# Minibinder mutations against a Devosia DUF2147 protein

The target is a DUF2147 domain-containing protein from unclassified Devosia.

Target sequence: MNRFARYALGAGLALAAATAAFASPVGTWEIEMRDSRYEATMCGDGTQLCVRLIWLGNGAEQQPENIPYLNQLIINEATQTRPGEWKGQLNLYGHKAAGTITQVNENQITLQGCVLAVFCKSYEMYRYNG

Starting binder: SMPFDPLLKLIKEFAEPTVVKAAKKLFNAAKGEKDPKKAMEKLMASGSLSPEQLEFAREFKKQGHLDHFAEKVKEKPDAIEKDLAEVEAEQ

Computed backbone of the complex, before any changes:
């Protein structure tokens, strides 16, 4: 009895650790305001993250100043700082900020942009399947 | 509206040279002080800020940003200093 219980606990711990490895940032994401969608890909050395604006909607497509940035990267080669976290430069319409992407789970990413390291805004992004 | 509008407004505000210079003066007055907020308020009263810099600093205080900045100057002064230098270099 006690021998099998020890083995079961060890196996359970290994399975729990494996669940953290299933979350991938790759794919299509919609920002919480539902006015834009982004494609996230691995890039650079294969561990870095690239994010591209691929769709504007809910009125954002009607703003002429947004159109030139369609299909442009908002994040280029952000560096992985720990499992599920990337940091790099956030490029918004020709403007730059410090950007952090944190994967919350398979279907949710938080994007944070900061100025002076301390004035930040955060946005939730949700996986978009069409 | 534009995607990321709130963040974009922050970025544009801190891209202005007058704002960057005011923020740097506030930071330099506050860095290493026991009471960073009091040091920044003393700077604002000193006549050392230009009229435009003082207008920014007063609005910054009104919005609660001076309190927030004072706390962060104590917590992570090196990160703030690095970002100020980077923004200044892009001027």
């Amino acid at each position: 009895m006690n021998r099998f219980a020890r083995y079961a606990l060890g196996a359970g711990l290994a399975l729990a650790a494996a669940t953290a490895a299933f979350a991938s940032p790759v794919g299509t994401w919609e920002i919480e305001m539902r006015d834009s969608r982004y494609e996230a890909t691995m890039c650079g050395d294969g561990t870095q993250l690239c994010v591209r604006l691929i769709w504007l909607g809910n009125g954002a497509e009607q703003q002429p100043e947004n159109i030139p940035y369609l299909n442009q990267l908002i994040i280029n080669e952000a560096t992985q700082t720990r499992p599920g976290e990337w940091k790099g430069q956030l490029n918004l319409y020709g403007h730059k900020a410090a950007g952090t992407i944190t994967q919350v789970n398979e279907n949710q990413i938080t994007l944070q942009g900061c100025v002076l390291a301390v004035f930040c805004k955060s946005y939730e992004m949700y996986r978009y399947n069409g | 509206s534009m995607p990321f509008d709130p963040l974009l407004k922050l970025i544009k505000e801190f891209a202005e040279p007058t704002v960057v210079k005011a923020a740097k003066k506030l930071f330099n007055a506050a860095k290493g002080e026991k009471d960073p907020k009091k040091a920044m308020e003393k700077l604002m009263a000193s006549g050392s800020l230009s009229p435009e810099q003082l207008e920014f600093a007063r609005e910054f205080k009104k919005q609660g940003h001076l309190d927030h900045f004072a706390e962060k100057v104590k917590e992570k002064p090196d990160a703030i200093e690095k970002d100020l230098a980077e923004v200044e270099a892009e001027q």

All structures and binding outcomes here are in silico predictions, reflecting a model's assessment of the interface rather than measurement.

## Phe69 to Gln

Changing Phe69 to Gln in binder helix 5 is predicted to be very harmful. The phenyl ring lies against target Val118 and Phe119, whereas the variant cannot be placed reliably. A polar amide probably covers these hydrophobic side chains poorly. The starting design remains the incumbent.

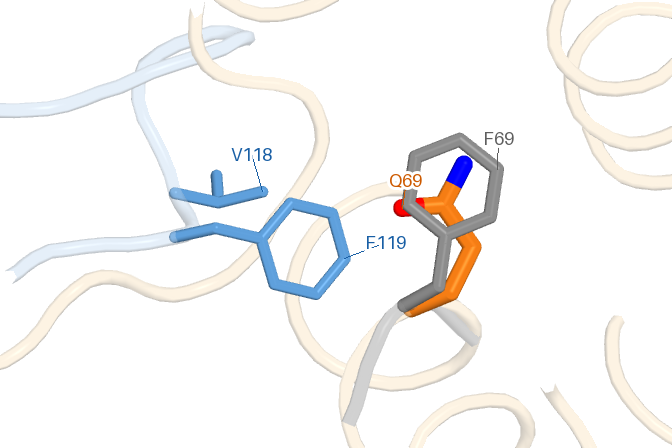
Phe69 to Gln, overlaid on the earlier pose, with the old side chain gray, the new one orange and target Val118 and Phe119 blue. Each close-up shows one of several predicted models, with close polar atoms joined by dashes; only those that persist from model to model count as bonds in the text.

## Phe4 to Ile

Predicted affinity falls with Phe4 to Ile, in the binder's N-terminal loop. Phenylalanine sits among target Ile31, Tyr38, Ile74, Leu92, Leu111 and Tyr123; isoleucine reaches only Ile31, Leu92 and Tyr123. Although binder Leu10 gains contact with target Val115, the smaller side chain seems to underfill the pocket, and Phe4 stays.

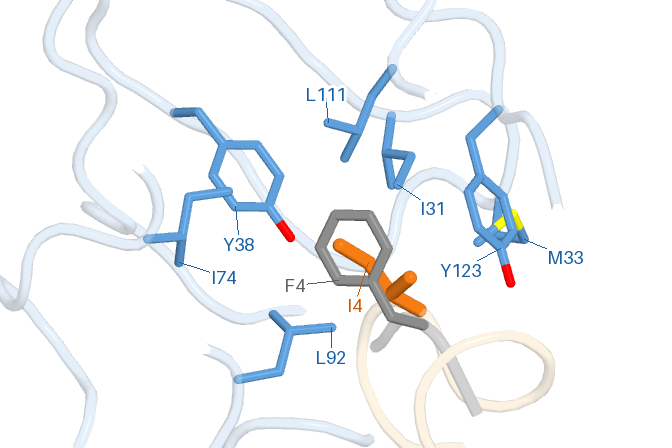
Phe4 to Ile among target residues including Ile31, Tyr38, Leu92 and Tyr123.

## Pro3 to Asp

The variant with Pro3 to Asp, in the same loop, is predicted to bind worse. Proline rests on target Asp35, Ser36 and Ala60, while aspartate only grazes Met33, Asp35 and Tyr123. Binder Met2 also loses target Glu65 and Tyr93. Repulsion from Asp35 or a looser loop may be responsible, and the mutation is dropped.

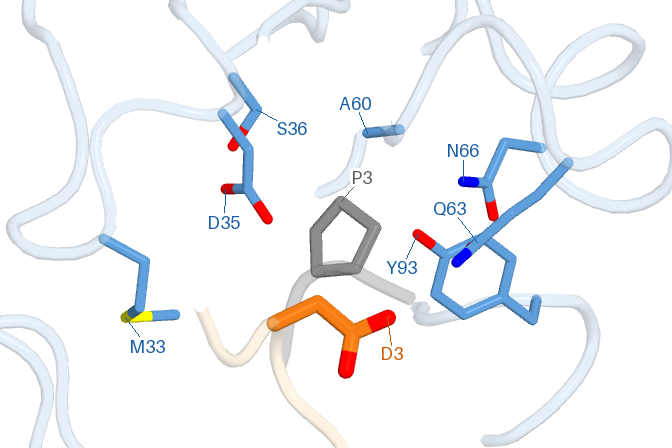
Pro3 to Asp near target Met33, Asp35, Ser36 and Ala60.

## Ile11 to Val

Shortening Ile11 to Val in binder helix 1 is predicted to be harmless, with no clear gain. Valine keeps target His95 and Val115 but gives up Lys96 and Ala97, while binder Phe4 picks up target Met125. A smaller hydrophobic residue apparently suffices here. The incumbent keeps isoleucine.

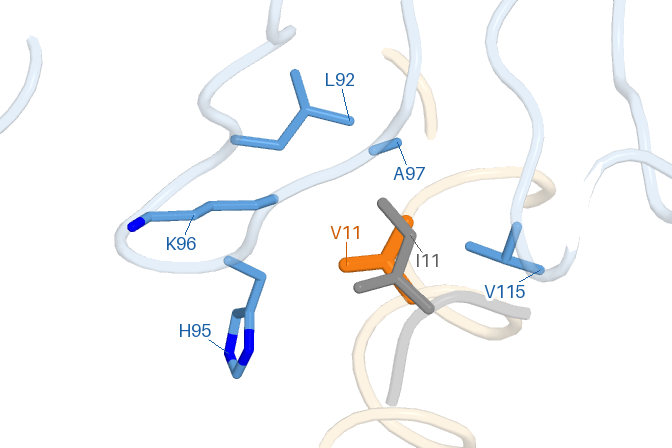
Ile11 to Val beside target His95, Lys96, Ala97 and Val115.

## Phe69 to Asp

With Phe69 to Asp in binder helix 5, predicted affinity falls sharply. No trustworthy bound arrangement emerges, so the new contacts are unknown. As with glutamine, the likely problem is a polar group replacing the ring that covers target Val118 and Phe119. Phe69 is retained.

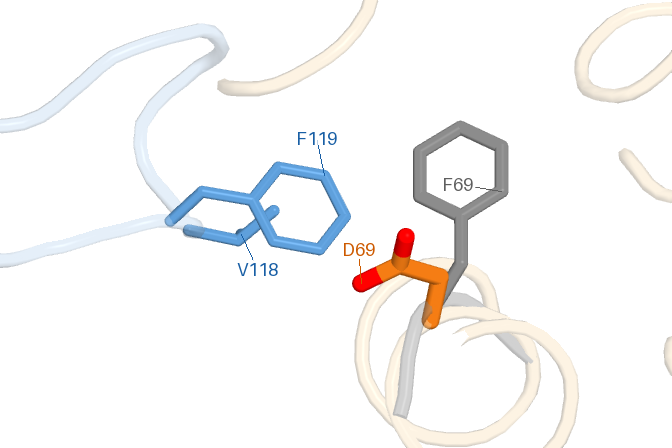
Phe69 to Asp, superimposed on the earlier pose, with target Val118 and Phe119.

## Pro3 to Tyr

Pro3 to Tyr, in the binder's N-terminal loop, underperforms in silico and is set aside. Tyrosine leaves target Ala60, makes a backbone hydrogen bond to Asp35 and touches Ser36, Leu53, Leu56, Asn66 and Tyr93. Elsewhere, binder Ile11 loses target Lys96, and binder Lys76 loses its hydrogen bond to the target's Ala117 backbone. Together with the aspartate result, this suggests that proline's compact, rigid shape matters more than added contacts.

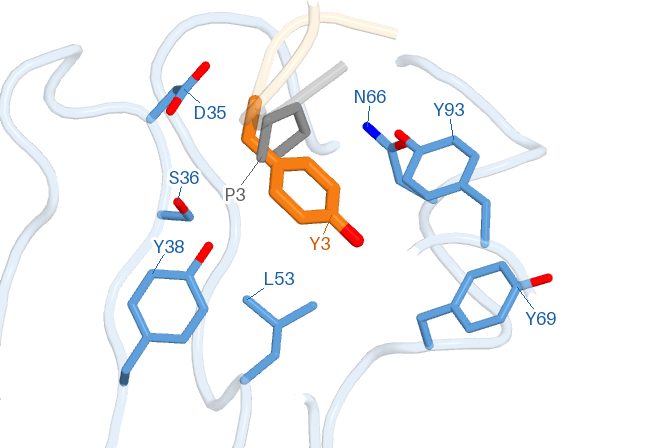
Pro3 to Tyr with target Asp35, Ser36, Leu53, Asn66 and Tyr93.

## Phe4 to Arg

Mutating the binder's loop residue Phe4 to Arg is predicted to be severely damaging. The variant has no dependable position on the target. The pocket around target Ile31, Ile74 and Leu111 is largely nonpolar, and burying a charge there is probably much costlier than underfilling it. The incumbent stands.

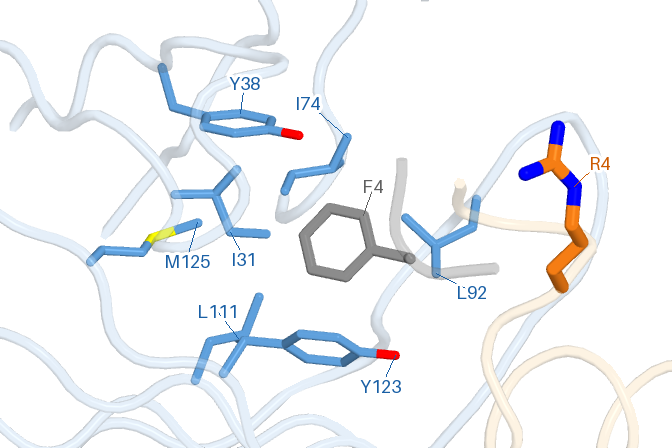
Phe4 to Arg, overlaid on the earlier pose, amid target Ile31, Tyr38, Ile74, Leu92, Leu111 and Tyr123.

## Asp83 to Ser

Predicted affinity rises with Asp83 to Ser in binder helix 6. Aspartate touches target Leu116 and Ala117 and hydrogen bonds to the Ala117 backbone. Serine lies against Leu116 and bonds to both residues' backbones, although binder Lys76 loses its own bond to Ala117. A small, neutral hydroxyl may suit this hydrophobic loop better than a carboxylate. This variant becomes the incumbent.

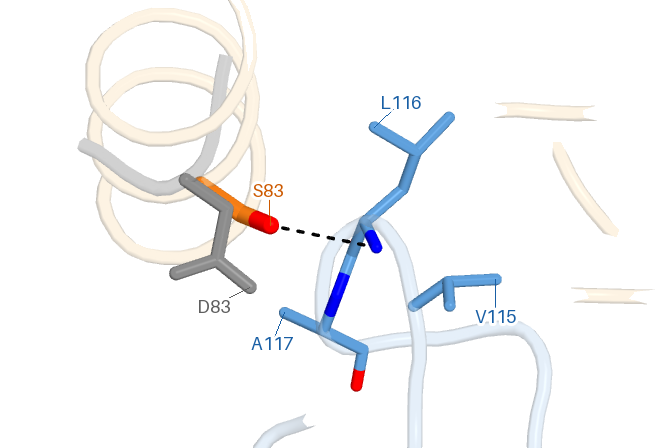
Asp83 to Ser beside target Val115, Leu116 and Ala117.

## Ile80 to Trp

Enlarging Ile80 to Trp in binder helix 6 is predicted to be very harmful. Isoleucine contacts target Val118, but tryptophan meets Leu116 instead, and binder Lys76 also loses Val118. The bulky indole plausibly disturbs the fit around this part of the target. Ile80 stays.

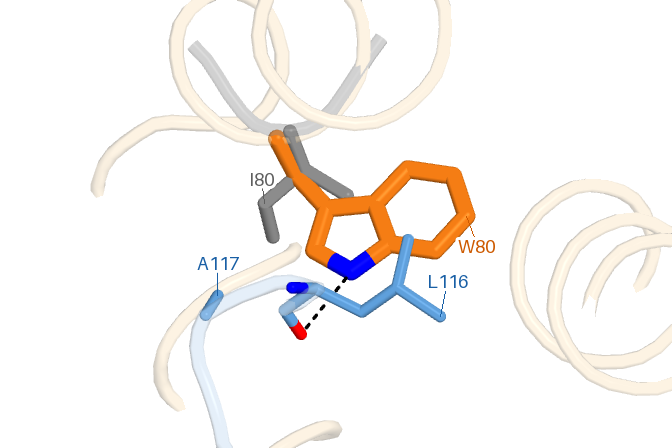
Ile80 to Trp near target Leu116 and Ala117, with the old binder overlaid on the new pose.

## Phe14 to Gln

The variant carrying Phe14 to Gln in binder helix 1 is predicted to bind far worse and is discarded. Glutamine keeps target Val115 and Phe119 but loses Leu116. Binder His68 and Phe69 also lose target Phe119, and binder Lys76 loses target Val118, though binder Pro3 gains target Tyr93. The ring appears to organize a hydrophobic cluster extending beyond its own contacts.

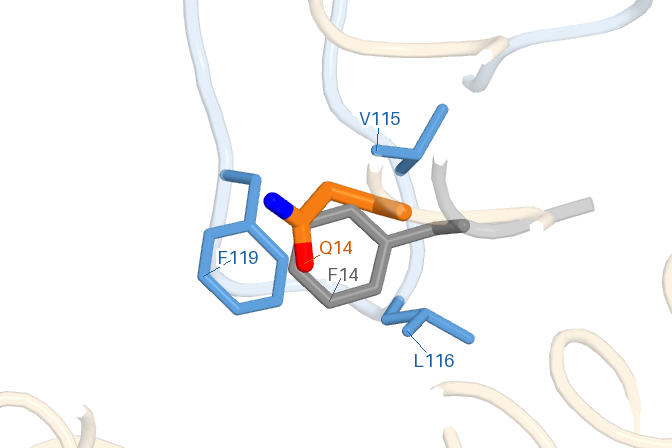
Phe14 to Gln facing target Val115, Leu116 and Phe119.

## Ile11 to Met

Ile11 to Met, in binder helix 1, outperforms the incumbent in silico. Methionine keeps target His95 and Ala97, gives up Val115 and adds Leu92 and Lys96. Its longer, flexible chain may fit this surface better, even though binder Leu7 loses target Leu92 and binder Ser83 loses its bond to target Ala117. The new incumbent carries Met11 and Ser83.

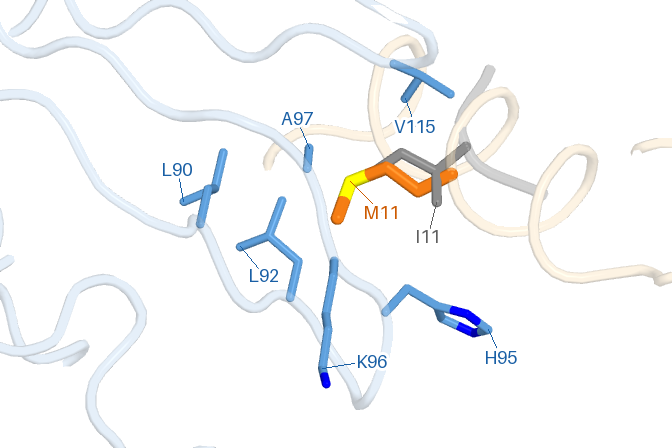
Ile11 to Met with target Leu92, His95, Lys96, Ala97 and Val115.

## Phe60 to Tyr

Changing Phe60 to Tyr in binder helix 4 is predicted to be harmful. Both rings contact target Phe119, which binder Leu10 now also reaches. Binder Lys76 trades contact with target Val118 for a hydrogen bond to the Ala117 backbone. These shifts do not clearly explain the result, though partly burying a hydroxyl could be costly. Phe60 is kept.

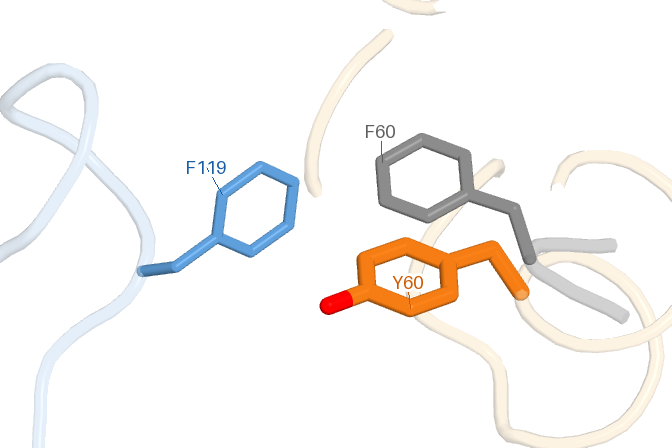
Phe60 to Tyr beside target Phe119.

## Met11 to Ser

Met11 to Ser, in binder helix 1, underperforms in silico. A hydrogen bond to the target's Lys96 backbone replaces packing against Leu92, His95, Lys96 and Ala97. Binder Met2 gains target Asn66 and binder Leu7 gains target Leu92 and Ala97, apparently without compensating. Given the valine and isoleucine results, position 11 seems to need nonpolar surface. Methionine stays.

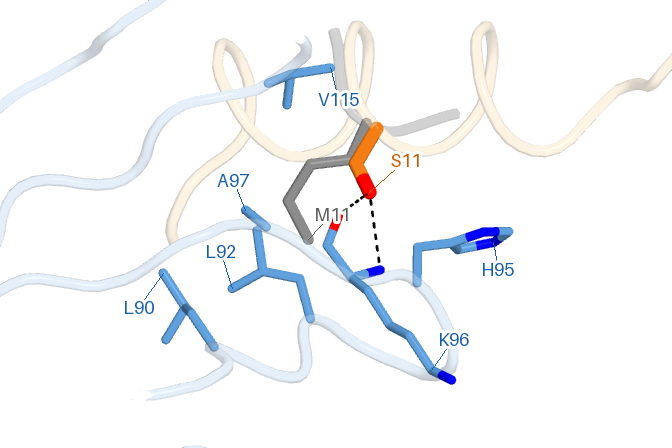
Met11 to Ser near target Leu92, His95, Lys96 and Ala97.

## Lys12 to Arg

Lys12 to Arg in binder helix 1 is predicted to be tolerated, without benefit. Both long, positively charged side chains lean on target His95, so the guanidinium group seems to add little. The incumbent is unchanged.

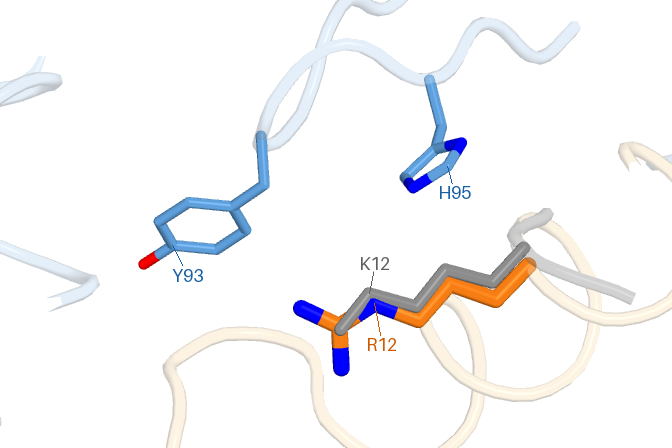
Lys12 to Arg with target Tyr93 and His95.

## Val87 to Leu

Predicted affinity holds about steady with Val87 to Leu in binder helix 6. Either residue only brushes target Leu116, although binder Ile80 gains contact with it. Position 87 looks peripheral, and the mutation is not carried forward.

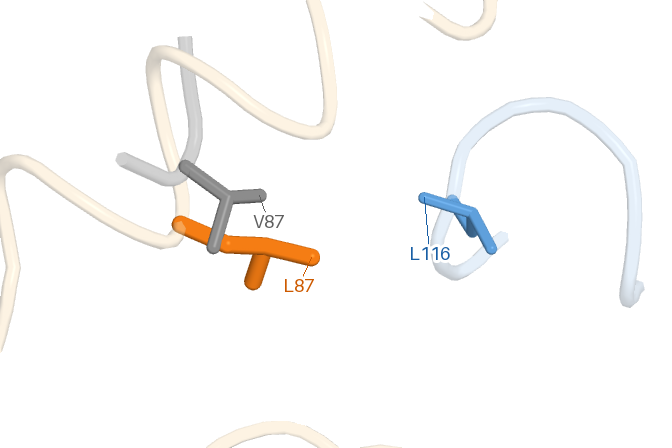
Val87 to Leu near target Leu116.

## Met2 to Val

In the binder's N-terminal loop, Met2 to Val is predicted to be harmless but no better. Valine retains target Glu65 and Tyr93 and adds Asn66, suggesting that methionine's length is unnecessary here. The incumbent keeps Met2.

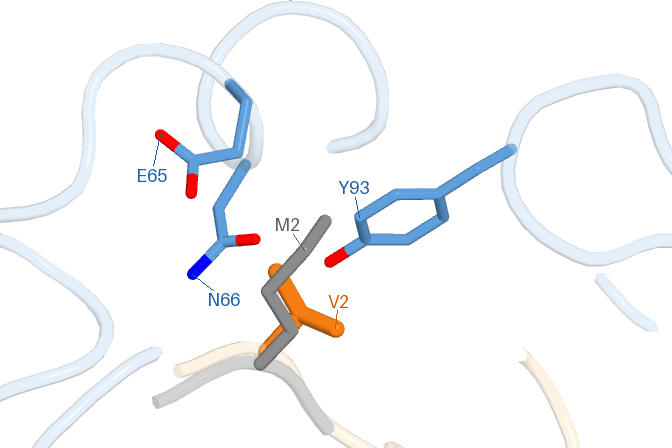
Met2 to Val beside target Glu65, Asn66 and Tyr93.

## Leu84 to Lys

Predicted affinity falls steeply with Leu84 to Lys in binder helix 6. Leucine sits against target Leu116, whereas lysine only skims Ala117. Binder Lys76 loses target Val118, while binder Leu7 regains target Leu92. A charged side chain probably cannot replace the hydrophobic cover over Leu116, and the variant is dropped.

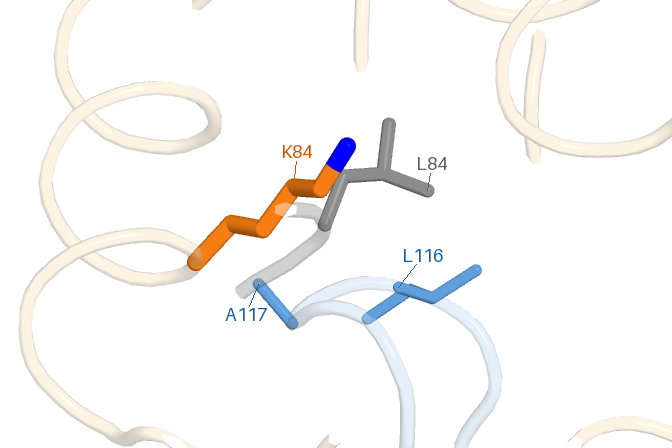
Leu84 to Lys near target Leu116 and Ala117, with the old binder superimposed on the new pose.

## The final design and what this target wants

The best design combines Ile11 to Met with Asp83 to Ser. It is predicted to bind far better than the start, with a confidently modelled interface.

Final binder: SMPFDPLLKLMKEFAEPTVVKAAKKLFNAAKGEKDPKKAMEKLMASGSLSPEQLEFAREFKKQGHLDHFAEKVKEKPDAIEKSLAEVEAEQ

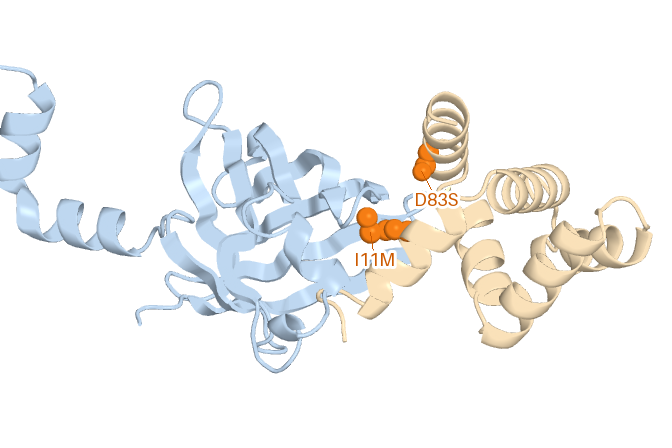
The final complex, with the target pale blue, the binder pale orange and binder Met11 and Ser83 as orange spheres.

The predictions favor hydrophobic coverage of two target regions. The first is the pocket lined by Ile31, Tyr38, Ile74, Leu92, Leu111 and Tyr123, which suits a large nonpolar ring at binder position 4, preceded by proline. Nearby, binder position 11 favors a hydrophobic side chain, with methionine the best of those tried.

The second is the target stretch from Val115 to Phe119, enclosed by binder Phe14, Phe60 and Phe69 and the aliphatic Ile80 and Leu84. At binder position 83, serine is preferred to aspartate. Its hydrogen bonds are absent from the final model, so small size or neutrality may matter more.

Binder positions 2, 12 and 87 tolerate the conservative mutations tried. The predictions disfavor polar or charged replacements at the hydrophobic anchors, a smaller side chain at position 4, loss of Pro3, a hydroxyl on Phe60 and tryptophan's bulk at position 80.